The surface covered by this nanobody consists of one face of a helix, a neighbouring β-strand and parts of nearby loops, and it mixes hydrophobic side chains with charged and polar ones. It belongs to a betaproteobacterial ADP-ribosyl-(dinitrogen reductase) hydrolase, of which the sequence below may be a single domain. All structures and binding effects described here are inferred by computation, and none has been observed experimentally.

Target sequence: MAGKTPPVTESEIVQYFANRTGKDLIDTRAQHLTNPLTRWFIAETDFGRNLKVAYMPTNSGIVIKSAYDPNATELRIYKKVGLP

Starting nanobody: QVQLVESGGGSVQAGGSLRLSCAASGRTDSINYMAWFRQAPGKERENVAVIEWSGGSAYYAESVKGRFTISRDNAKNTVYLQMNSLKPEDTAVYYCAAIVLRRPRGDLHINIDYWGQGTQVTVSS

Co-folded model of the target and the binder:
């Protein structure tokens, strides 16, 4: 069980949005097609935890669908297509 | 149910300072965070700073870290944005926002539909 990451807190999700440095991307996987479309980006919390959050923007705010530590492949993709 | 009124905007030369205020009224006990956003001409609105309503912890966009400070006056339901070492790129309309977290069916909803009218900040070189 070594290597399990702690659950993502609400305060970490707020930090994630505040600390955004790159653009959001549309989640194009077929099992995640939503209305409105689900978006994601990678950003750090204030304590350096990298997070990937899948969310749906709405007129009144944001609905969080998932939040977790990204794996190495996800980090590589985001560095390639999500950062300036 | 929440009304937000910004004040303190104006014109200043680069290197100068301004302090923005945002007074909250109405049902403020439901607020989880207060935030400042800004929108420069031709750009999308961006978050500048966020403060926890009850705990006072603050979070900042990278572009303003070390120059801007968000704070809260517990007694007055007012948040402030102290803006120091202002640069021309800080020119924007600044908006105060109230953030409410809800879980109506288990999913986290971050509601930011309470906004002030905005206050203009202009920084000349």
């Amino acid at each position: 069980m070594a290597g399990k990451t702690p659950p993502v807190t609400e305060s970490e999700i707020v930090q994630y949005f505040a600390n955004r440095t790159g653009k959001d991307l549309i989640d194009t996987r077929a099992q995640h097609l939503t209305n409105p479309l689900t978006r994601w980006f990678i950003a750090e919390t204030d304590f350096g935890r990298n997070l990937k959050v899948a969310y749906m923007p709405t007129n009144s705010g944001i609905v969080i669908k998932s939040a977790y530590d990204p794996n190495a492949t996800e980090l590589r993709i985001y560095k390639k297509v999500g950062l300036p | 149910q929440v009304q937000l009124v910004e004040s303190g905007g104006g014109s200043v030369q680069a290197g100068g300072s301004l302090r923005l205020s945002c007074a909250a009224s109405g049902r403020t006990d439901s607020i989880n965070y207060m935030a400042w956003f800004r929108q420069a001409p031709g750009k999308e609105r961006e978050n500048v700073a966020v403060i926890e309503w009850s705990g006072g912890s603050a979070y900042y966009a990278e572009s303003v870290k070390g120059r801007f400070t968000i704070s809260r006056d517990n007694a007055k339901n007012t948040v402030y944005l102290q803006m120091n070492s202002l640069k021309p790129e800080d020119t924007a309309v600044y908006y105060c926002a109230a953030i409410v977290l809800r879980r109506p069916r288990g999913d986290l909803h971050i509601n930011i539909d309470y906004w002030g009218q905005g206050t203009q900040v202009t920084v000349s070189s």

Residues are numbered sequentially along each chain, without an antibody numbering scheme. In the starting model, the nanobody's third binding loop, CDR3, runs alongside the target strand and pairs with its backbone, while tyrosines from CDR1 and CDR2 rest on the helix. Each variant carries mutations in the nanobody and is compared with the reference, the best design up to that point.

## Aspartate at position 101

Mutating Leu101 to Asp in CDR3 is predicted to be severely damaging. The leucine lies against target Glu10, whereas the variant cannot be placed reliably on the target. Aspartate offers less hydrocarbon surface and brings a negative charge close to another, either of which could account for the loss.

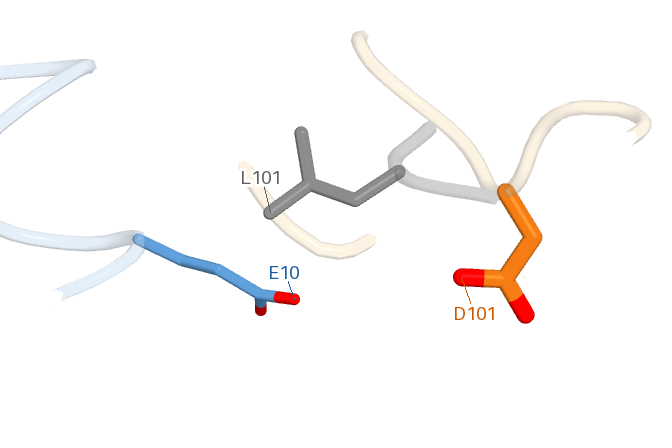
Leu101 to Asp beside target Glu10, overlaid on the reference pose, with the old side chain in gray, the new one in orange and target residues in blue. Each close-up shows one of several predicted models, with close polar atoms joined by dashes; the description keeps to bonds found in a majority of the models.

## Positions 33, 103 and 112

Together, Tyr33 to Arg, Arg103 to Asp and Ile112 to Thr are predicted to be very harmful. In the reference, Tyr33 of CDR1 covers target Val14, Arg103 forms a salt bridge with target Glu10, and Ile112 makes a backbone hydrogen bond with target Ser60. No dependable binding mode remains. Reversing the charge opposite Glu10 is a plausible cause, but the three mutations cannot be separated.

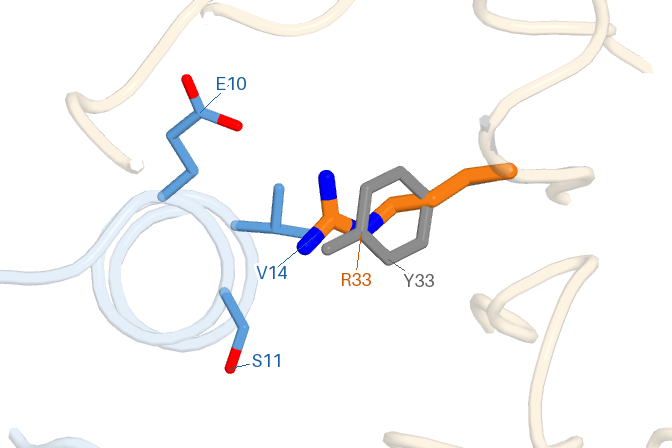
Tyr33 to Arg, overlaid on the reference pose, with target Glu10, Ser11 and Val14.

## Positions 33, 59 and 103

The combination of Tyr33 to Met, Tyr59 to Phe and Arg103 to Gln is also predicted to be highly damaging, and its placement is uncertain. It removes the ring over target Val14, the charge paired with target Glu10, and the hydroxyl of Tyr59, a CDR2 residue lying against target Gln15 and Asp46. Any of these could contribute.

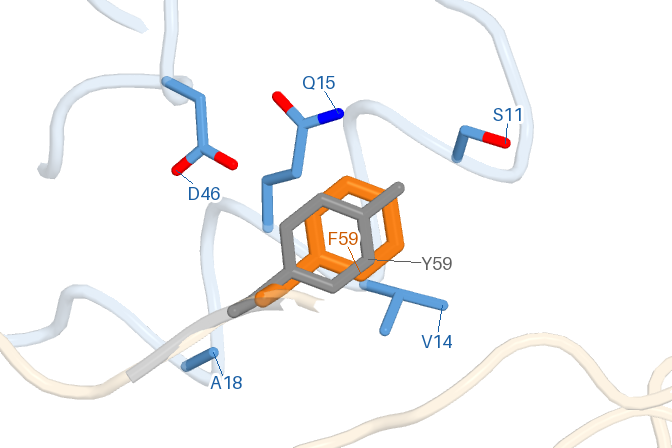
Tyr59 to Phe, with target Ser11, Val14, Gln15, Ala18 and Asp46.

## Histidine at position 101

Leu101 to His is predicted to do substantial harm. The leucine's contact with target Glu10 gives way to an ill-defined complex. Because histidine carries no negative charge, repulsion alone cannot explain the sensitivity of this position, and the leucine's shape or nonpolar character probably matters.

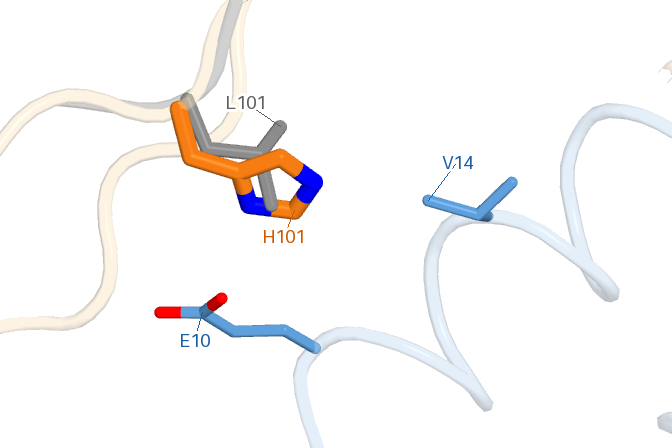
Leu101 to His, with target Glu10 and Val14.

## Positions 50, 58 and 101

A variant with Val50 to Ala, Ala58 to Ser and Leu101 to Trp is predicted to be harmful, though less severely than the preceding ones. The two CDR2 residues originally only graze target Val14 and Asp46, respectively, and the variant has no trustworthy pose. Tryptophan may be too bulky for the leucine's place beside target Glu10, although its effect is not isolated.

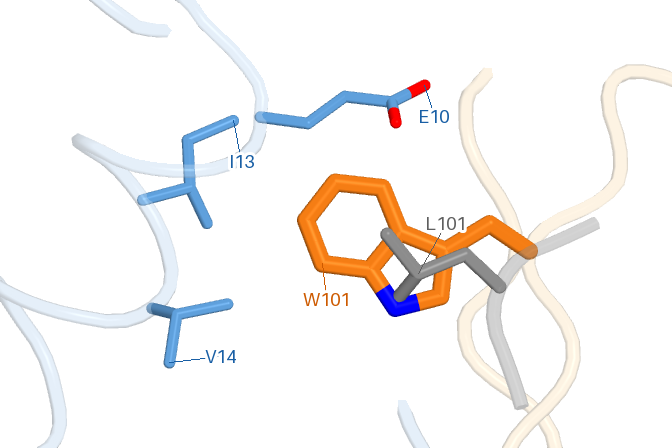
Leu101 to Trp, with target Glu10, Ile13 and Val14.

## Threonine at position 33

On its own, Tyr33 to Thr is predicted to be strongly damaging, leaving the nanobody without a settled position. Threonine retains a hydroxyl but is much shorter, so it presumably cannot reach across target Val14 as the tyrosine does.

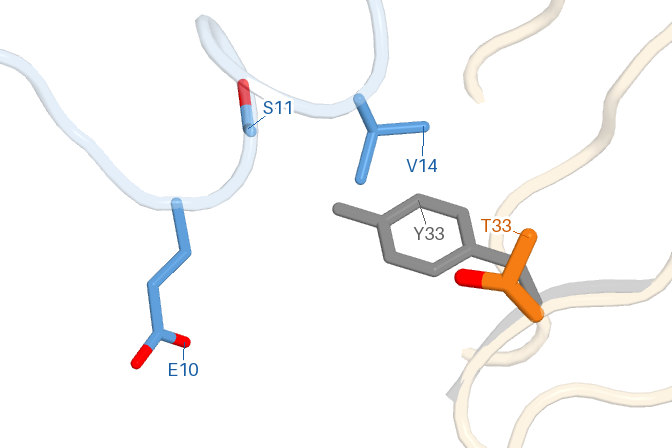
Tyr33 to Thr, overlaid on the reference pose, with target Glu10, Ser11 and Val14.

## Positions 103, 107 and 110

Three CDR3 mutations, Arg103 to Gln, Asp107 to Tyr and Ile110 to Leu, are jointly predicted to be very harmful. The first two remove the charges that pair with target Glu10 and Lys65, and the third reshapes a side chain resting on target Phe17 and Ile64. Losing two salt bridges could explain why no reliable complex emerges, but the leucine may share responsibility.

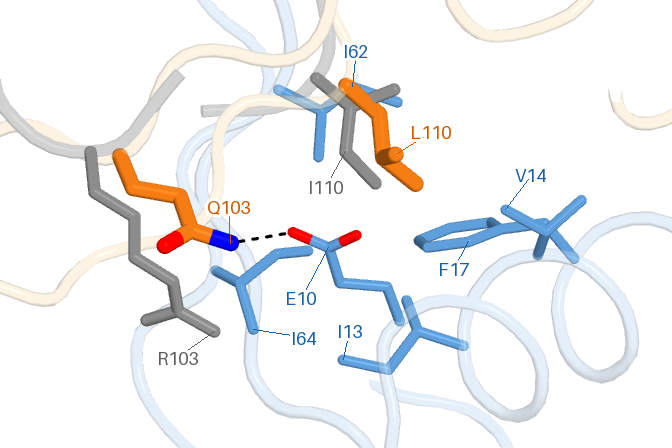
Ile110 to Leu and Arg103 to Gln, with target Glu10, Ile13, Val14, Phe17, Ile62 and Ile64.

## Phenylalanine at position 33

Tyr33 to Phe is predicted to be severely damaging. The ring that covers target Val14 is preserved, yet the binding mode becomes uncertain. This points to a role for the hydroxyl, which the contact with Val14 does not explain.

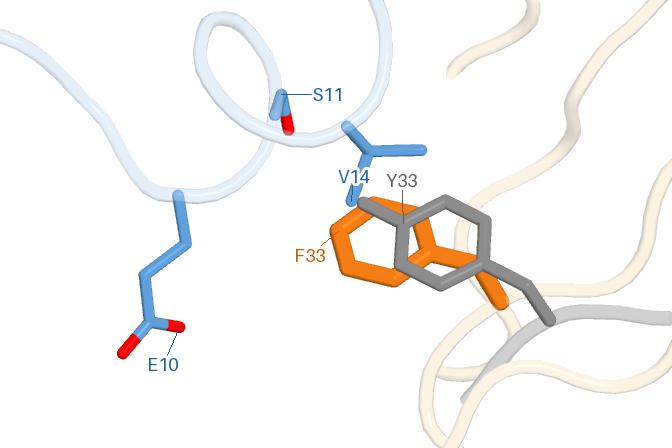
Tyr33 to Phe, with target Glu10, Ser11 and Val14.

## Alanine at position 33

For Tyr33 to Ala, the predicted harm is again large. A methyl group replaces the side chain over target Val14, and no credible pose is found. Read alongside threonine and phenylalanine, this suggests that the position needs both the ring and its hydroxyl. The starting design is still the reference.

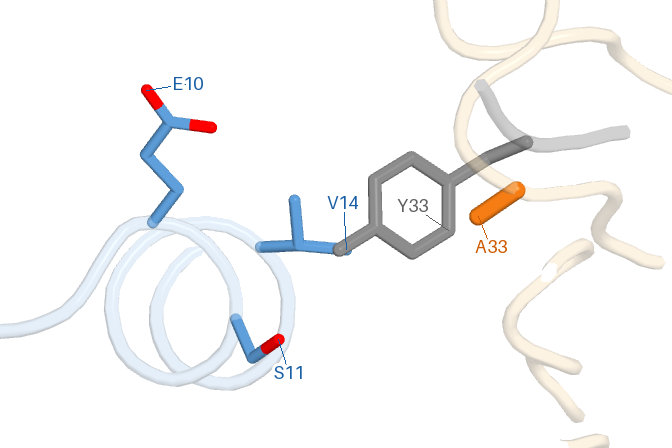
Tyr33 to Ala, with target Glu10, Ser11 and Val14.

## Positions 105, 107 and 112

Arg105 to Gly, Asp107 to Glu and Ile112 to Leu, all in CDR3, are together predicted to be advantageous. Glu107 keeps the salt bridge to target Lys65 and, being one carbon longer, also lies against that lysine and target Val63. Leu112 preserves the backbone hydrogen bond to target Ser60 and adds contact with target Gly61. Position 105 makes no lasting contact before or after. Closer packing along the strand is a reasonable explanation, though no single mutation can be credited. All three are carried forward in the new reference.

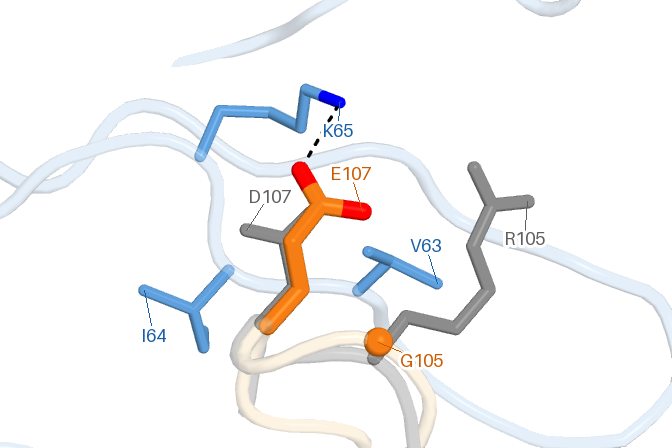
Asp107 to Glu and Arg105 to Gly, with target Val63, Ile64 and Lys65.

## Serine at position 108

Leu108 to Ser is predicted to be highly harmful. The leucine touches target Glu10 and Ile64, spanning helix and strand, and its backbone hydrogen-bonds to Ile64. Serine could in principle keep that bond, so the loss of a defined pose more likely reflects the missing hydrophobic side chain.

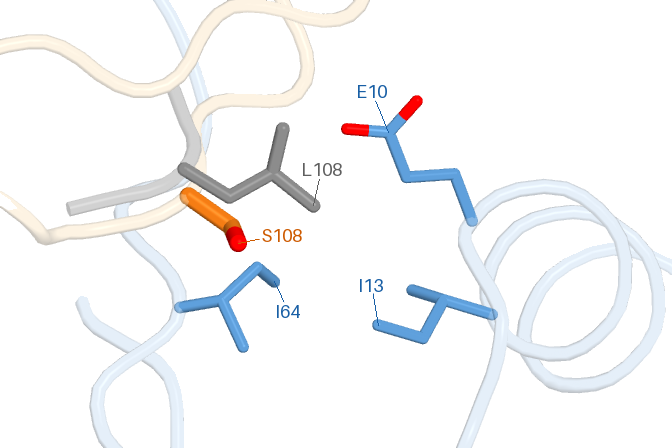
Leu108 to Ser, with target Glu10, Ile13 and Ile64.

## Positions 101, 112 and 113

Combining Leu101 to Ile, Leu112 to Asp and Asp113 to Val is predicted to be very damaging. These residues meet target Glu10, Ser60 and Gly61 in the reference, but the variant cannot be positioned with confidence. Branching near the backbone at 101 or 113, or a charge replacing the leucine against Gly61, could each be responsible.

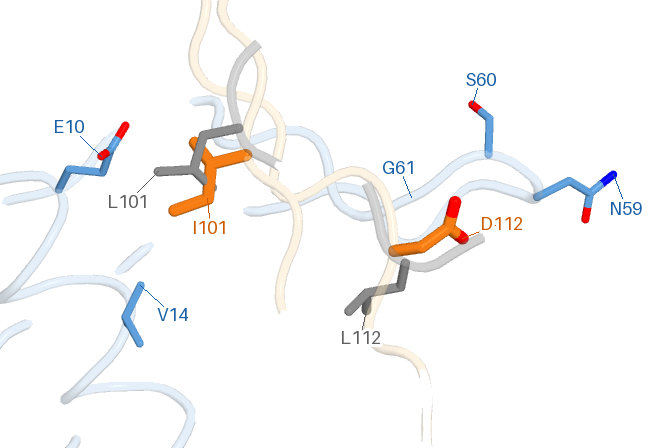
Leu112 to Asp and Leu101 to Ile, with target Glu10, Val14, Asn59, Ser60 and Gly61.

## Positions 33, 103 and 112 revisited

With Tyr33 to Phe, Arg103 to Gln and Leu112 to Tyr, the predicted damage is severe and the complex is poorly defined. Phenylalanine over target Val14 was already harmful alone in the starting design. The result therefore says little about neutralising Arg103 near target Glu10 or placing a ring beside target Gly61.

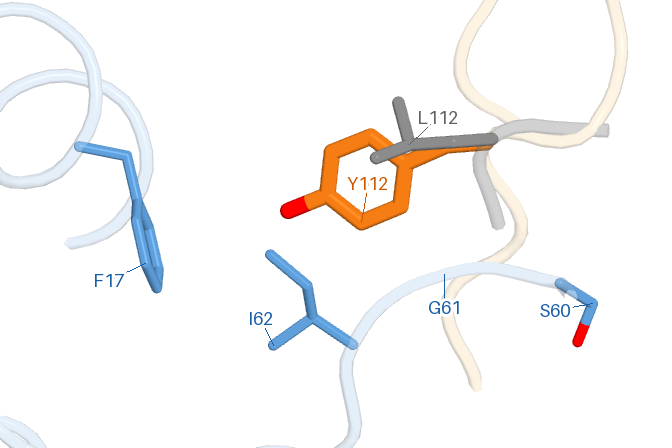
Leu112 to Tyr, overlaid on the reference pose, with target Phe17, Ser60, Gly61 and Ile62.

## Tyrosine at position 110

Ile110 to Tyr is predicted to be strongly advantageous. In the reference, the isoleucine touches target Ile64 and forms a backbone hydrogen bond with target Ile62. Tyrosine keeps both and extends to the helix, where it rests on target Glu10 and Ile13 and hydrogen-bonds to the Glu10 backbone. A long ring with a polar tip appears well suited to bridging strand and helix.

Elsewhere, nanobody Tyr59 gains contact with target Val14, the nanobody's framework Lys65 hydrogen-bonds to target Asn19, and nanobody Asp113 hydrogen-bonds to target Ser60. This variant becomes the reference.

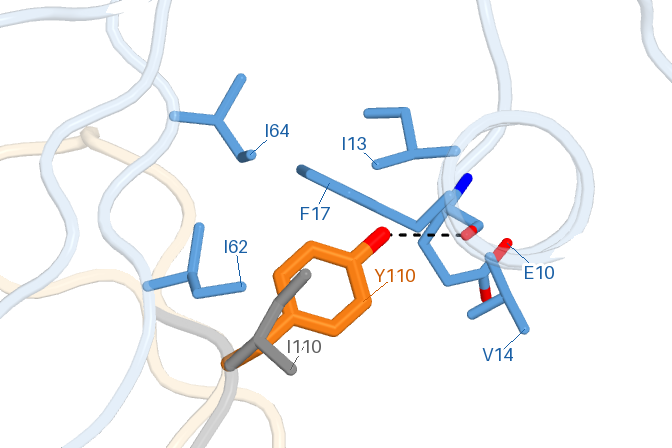
Ile110 to Tyr, with target Glu10, Ile13, Val14, Phe17, Ile62 and Ile64.

## Phenylalanine at position 50

In CDR2, Val50 to Phe is predicted to be helpful. The valine by now rests on target Val14, and the larger ring covers both Val14 and Ala18, one helical turn further along. Nanobody Tyr110 also comes into contact with Val14. The gain probably comes from fuller burial of this hydrophobic face, and Phe50 is retained in the reference.

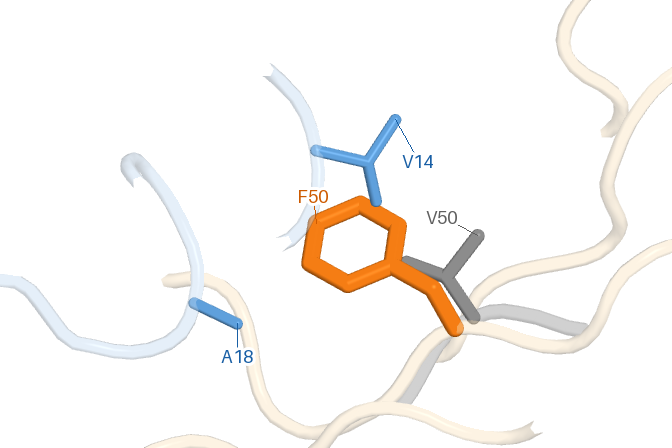
Val50 to Phe, with target Val14 and Ala18.

## Phenylalanine at position 29

Asp29 to Phe, in CDR1, is predicted to be markedly harmful. Neither side chain makes persistent contact with the target, so the effect seems indirect. Nanobody Tyr33, which in the current reference both touches and hydrogen-bonds to target Glu10, loses those interactions, and Tyr110 loses its packing against the same residue. New hydrogen bonds from nanobody Tyr33 and Glu52 to target Ser11, and a regained salt bridge between Arg103 and Glu10, apparently fail to compensate. A shift in CDR1 may be the cause.

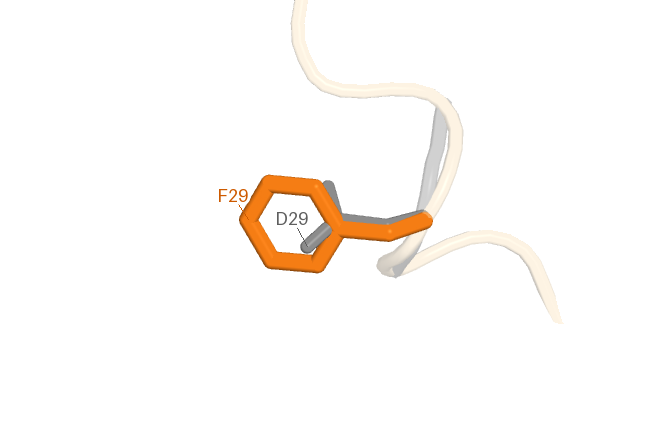
Asp29 to Phe, with no target residue near enough to be drawn.

## Methionine at position 109

The CDR3 mutation His109 to Met is predicted to be very damaging. Histidine touches only target Val63, while methionine also reaches target Ser60 and Gly61, and nanobody Lys65 gains a salt bridge with target Asp46. However, Tyr33 loses its hydrogen bond to target Glu10, and Leu108 loses contact with that residue too. As with the preceding variant, added contacts seem not to make up for a disturbance around Glu10.

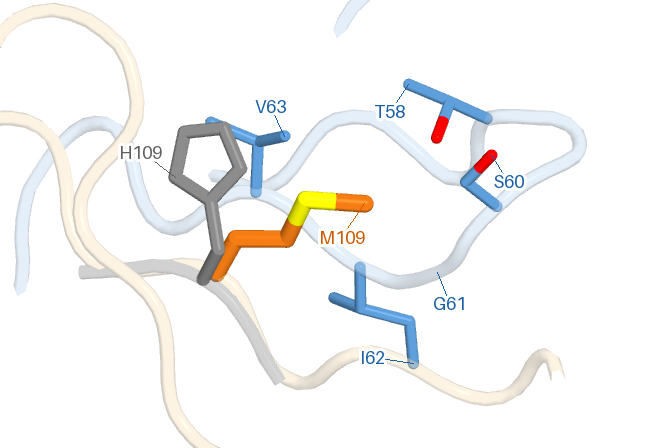
His109 to Met, with target Thr58, Ser60, Gly61, Ile62 and Val63.

## Positions 33, 108 and 109

Tyr33 to Phe, Leu108 to Ile and His109 to Thr are collectively predicted to be severely harmful, with no reliable placement on the target. Phenylalanine cannot make the tyrosine's hydrogen bond to target Glu10. The other two mutations reshape side chains lying against target Glu10, Ile64 and Val63, but their separate effects are unknown.

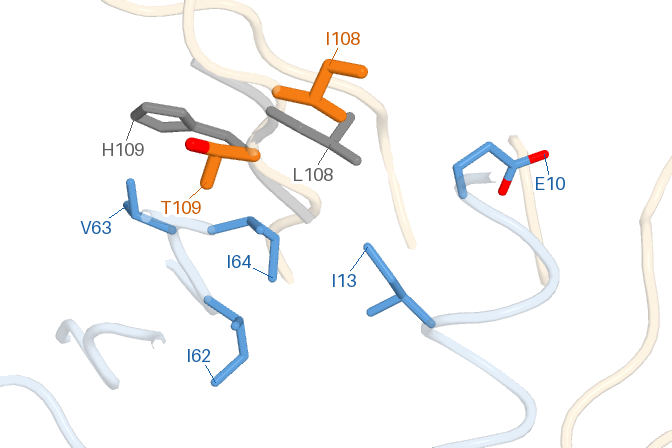
Leu108 to Ile and His109 to Thr, overlaid on the reference pose, with target Glu10, Ile13, Ile62, Val63 and Ile64.

## What the target favors

The best design overall carries Val50 to Phe, Arg105 to Gly, Asp107 to Glu, Ile110 to Tyr and Ile112 to Leu. Its interface is modelled with confidence, and it is predicted to be a large improvement on the start.

Final nanobody: QVQLVESGGGSVQAGGSLRLSCAASGRTDSINYMAWFRQAPGKERENVAFIEWSGGSAYYAESVKGRFTISRDNAKNTVYLQMNSLKPEDTAVYYCAAIVLRRPGGELHYNLDYWGQGTQVTVSS

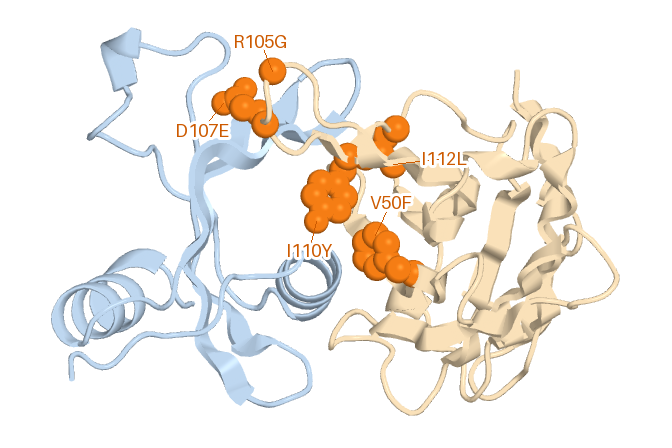
The whole final complex, with the target in pale blue, the nanobody in pale orange and the side chains that differ from the start as orange spheres.

On the helix, the predictions favor enclosing target Glu10 and Val14. Nanobody Tyr33 and Tyr110 each supply a ring and a hydrogen bond, Leu101 and Leu108 add aliphatic packing against Glu10, and Phe50 and Tyr59 extend the cover from Val14 to Ala18 and Gln15. The starting salt bridge from Arg103 is absent from the final interface and was never tested alone.

Along the strand, the predictions favor backbone pairing of nanobody positions 108, 110 and 112 with target Ile64, Ile62 and Ser60. The preferred design supports this pairing with glutamate at 107 facing target Lys65, histidine at 109 on Val63, leucine at 112 on Gly61 and aspartate at 113 bonded to Ser60.

They disfavor shortening Tyr33 or removing its hydroxyl, placing polar residues at 101 or 108, and introducing methionine at 109 or phenylalanine at 29. Larger side chains are predicted to help where they add cover to the helix while leaving the interactions around Glu10 intact.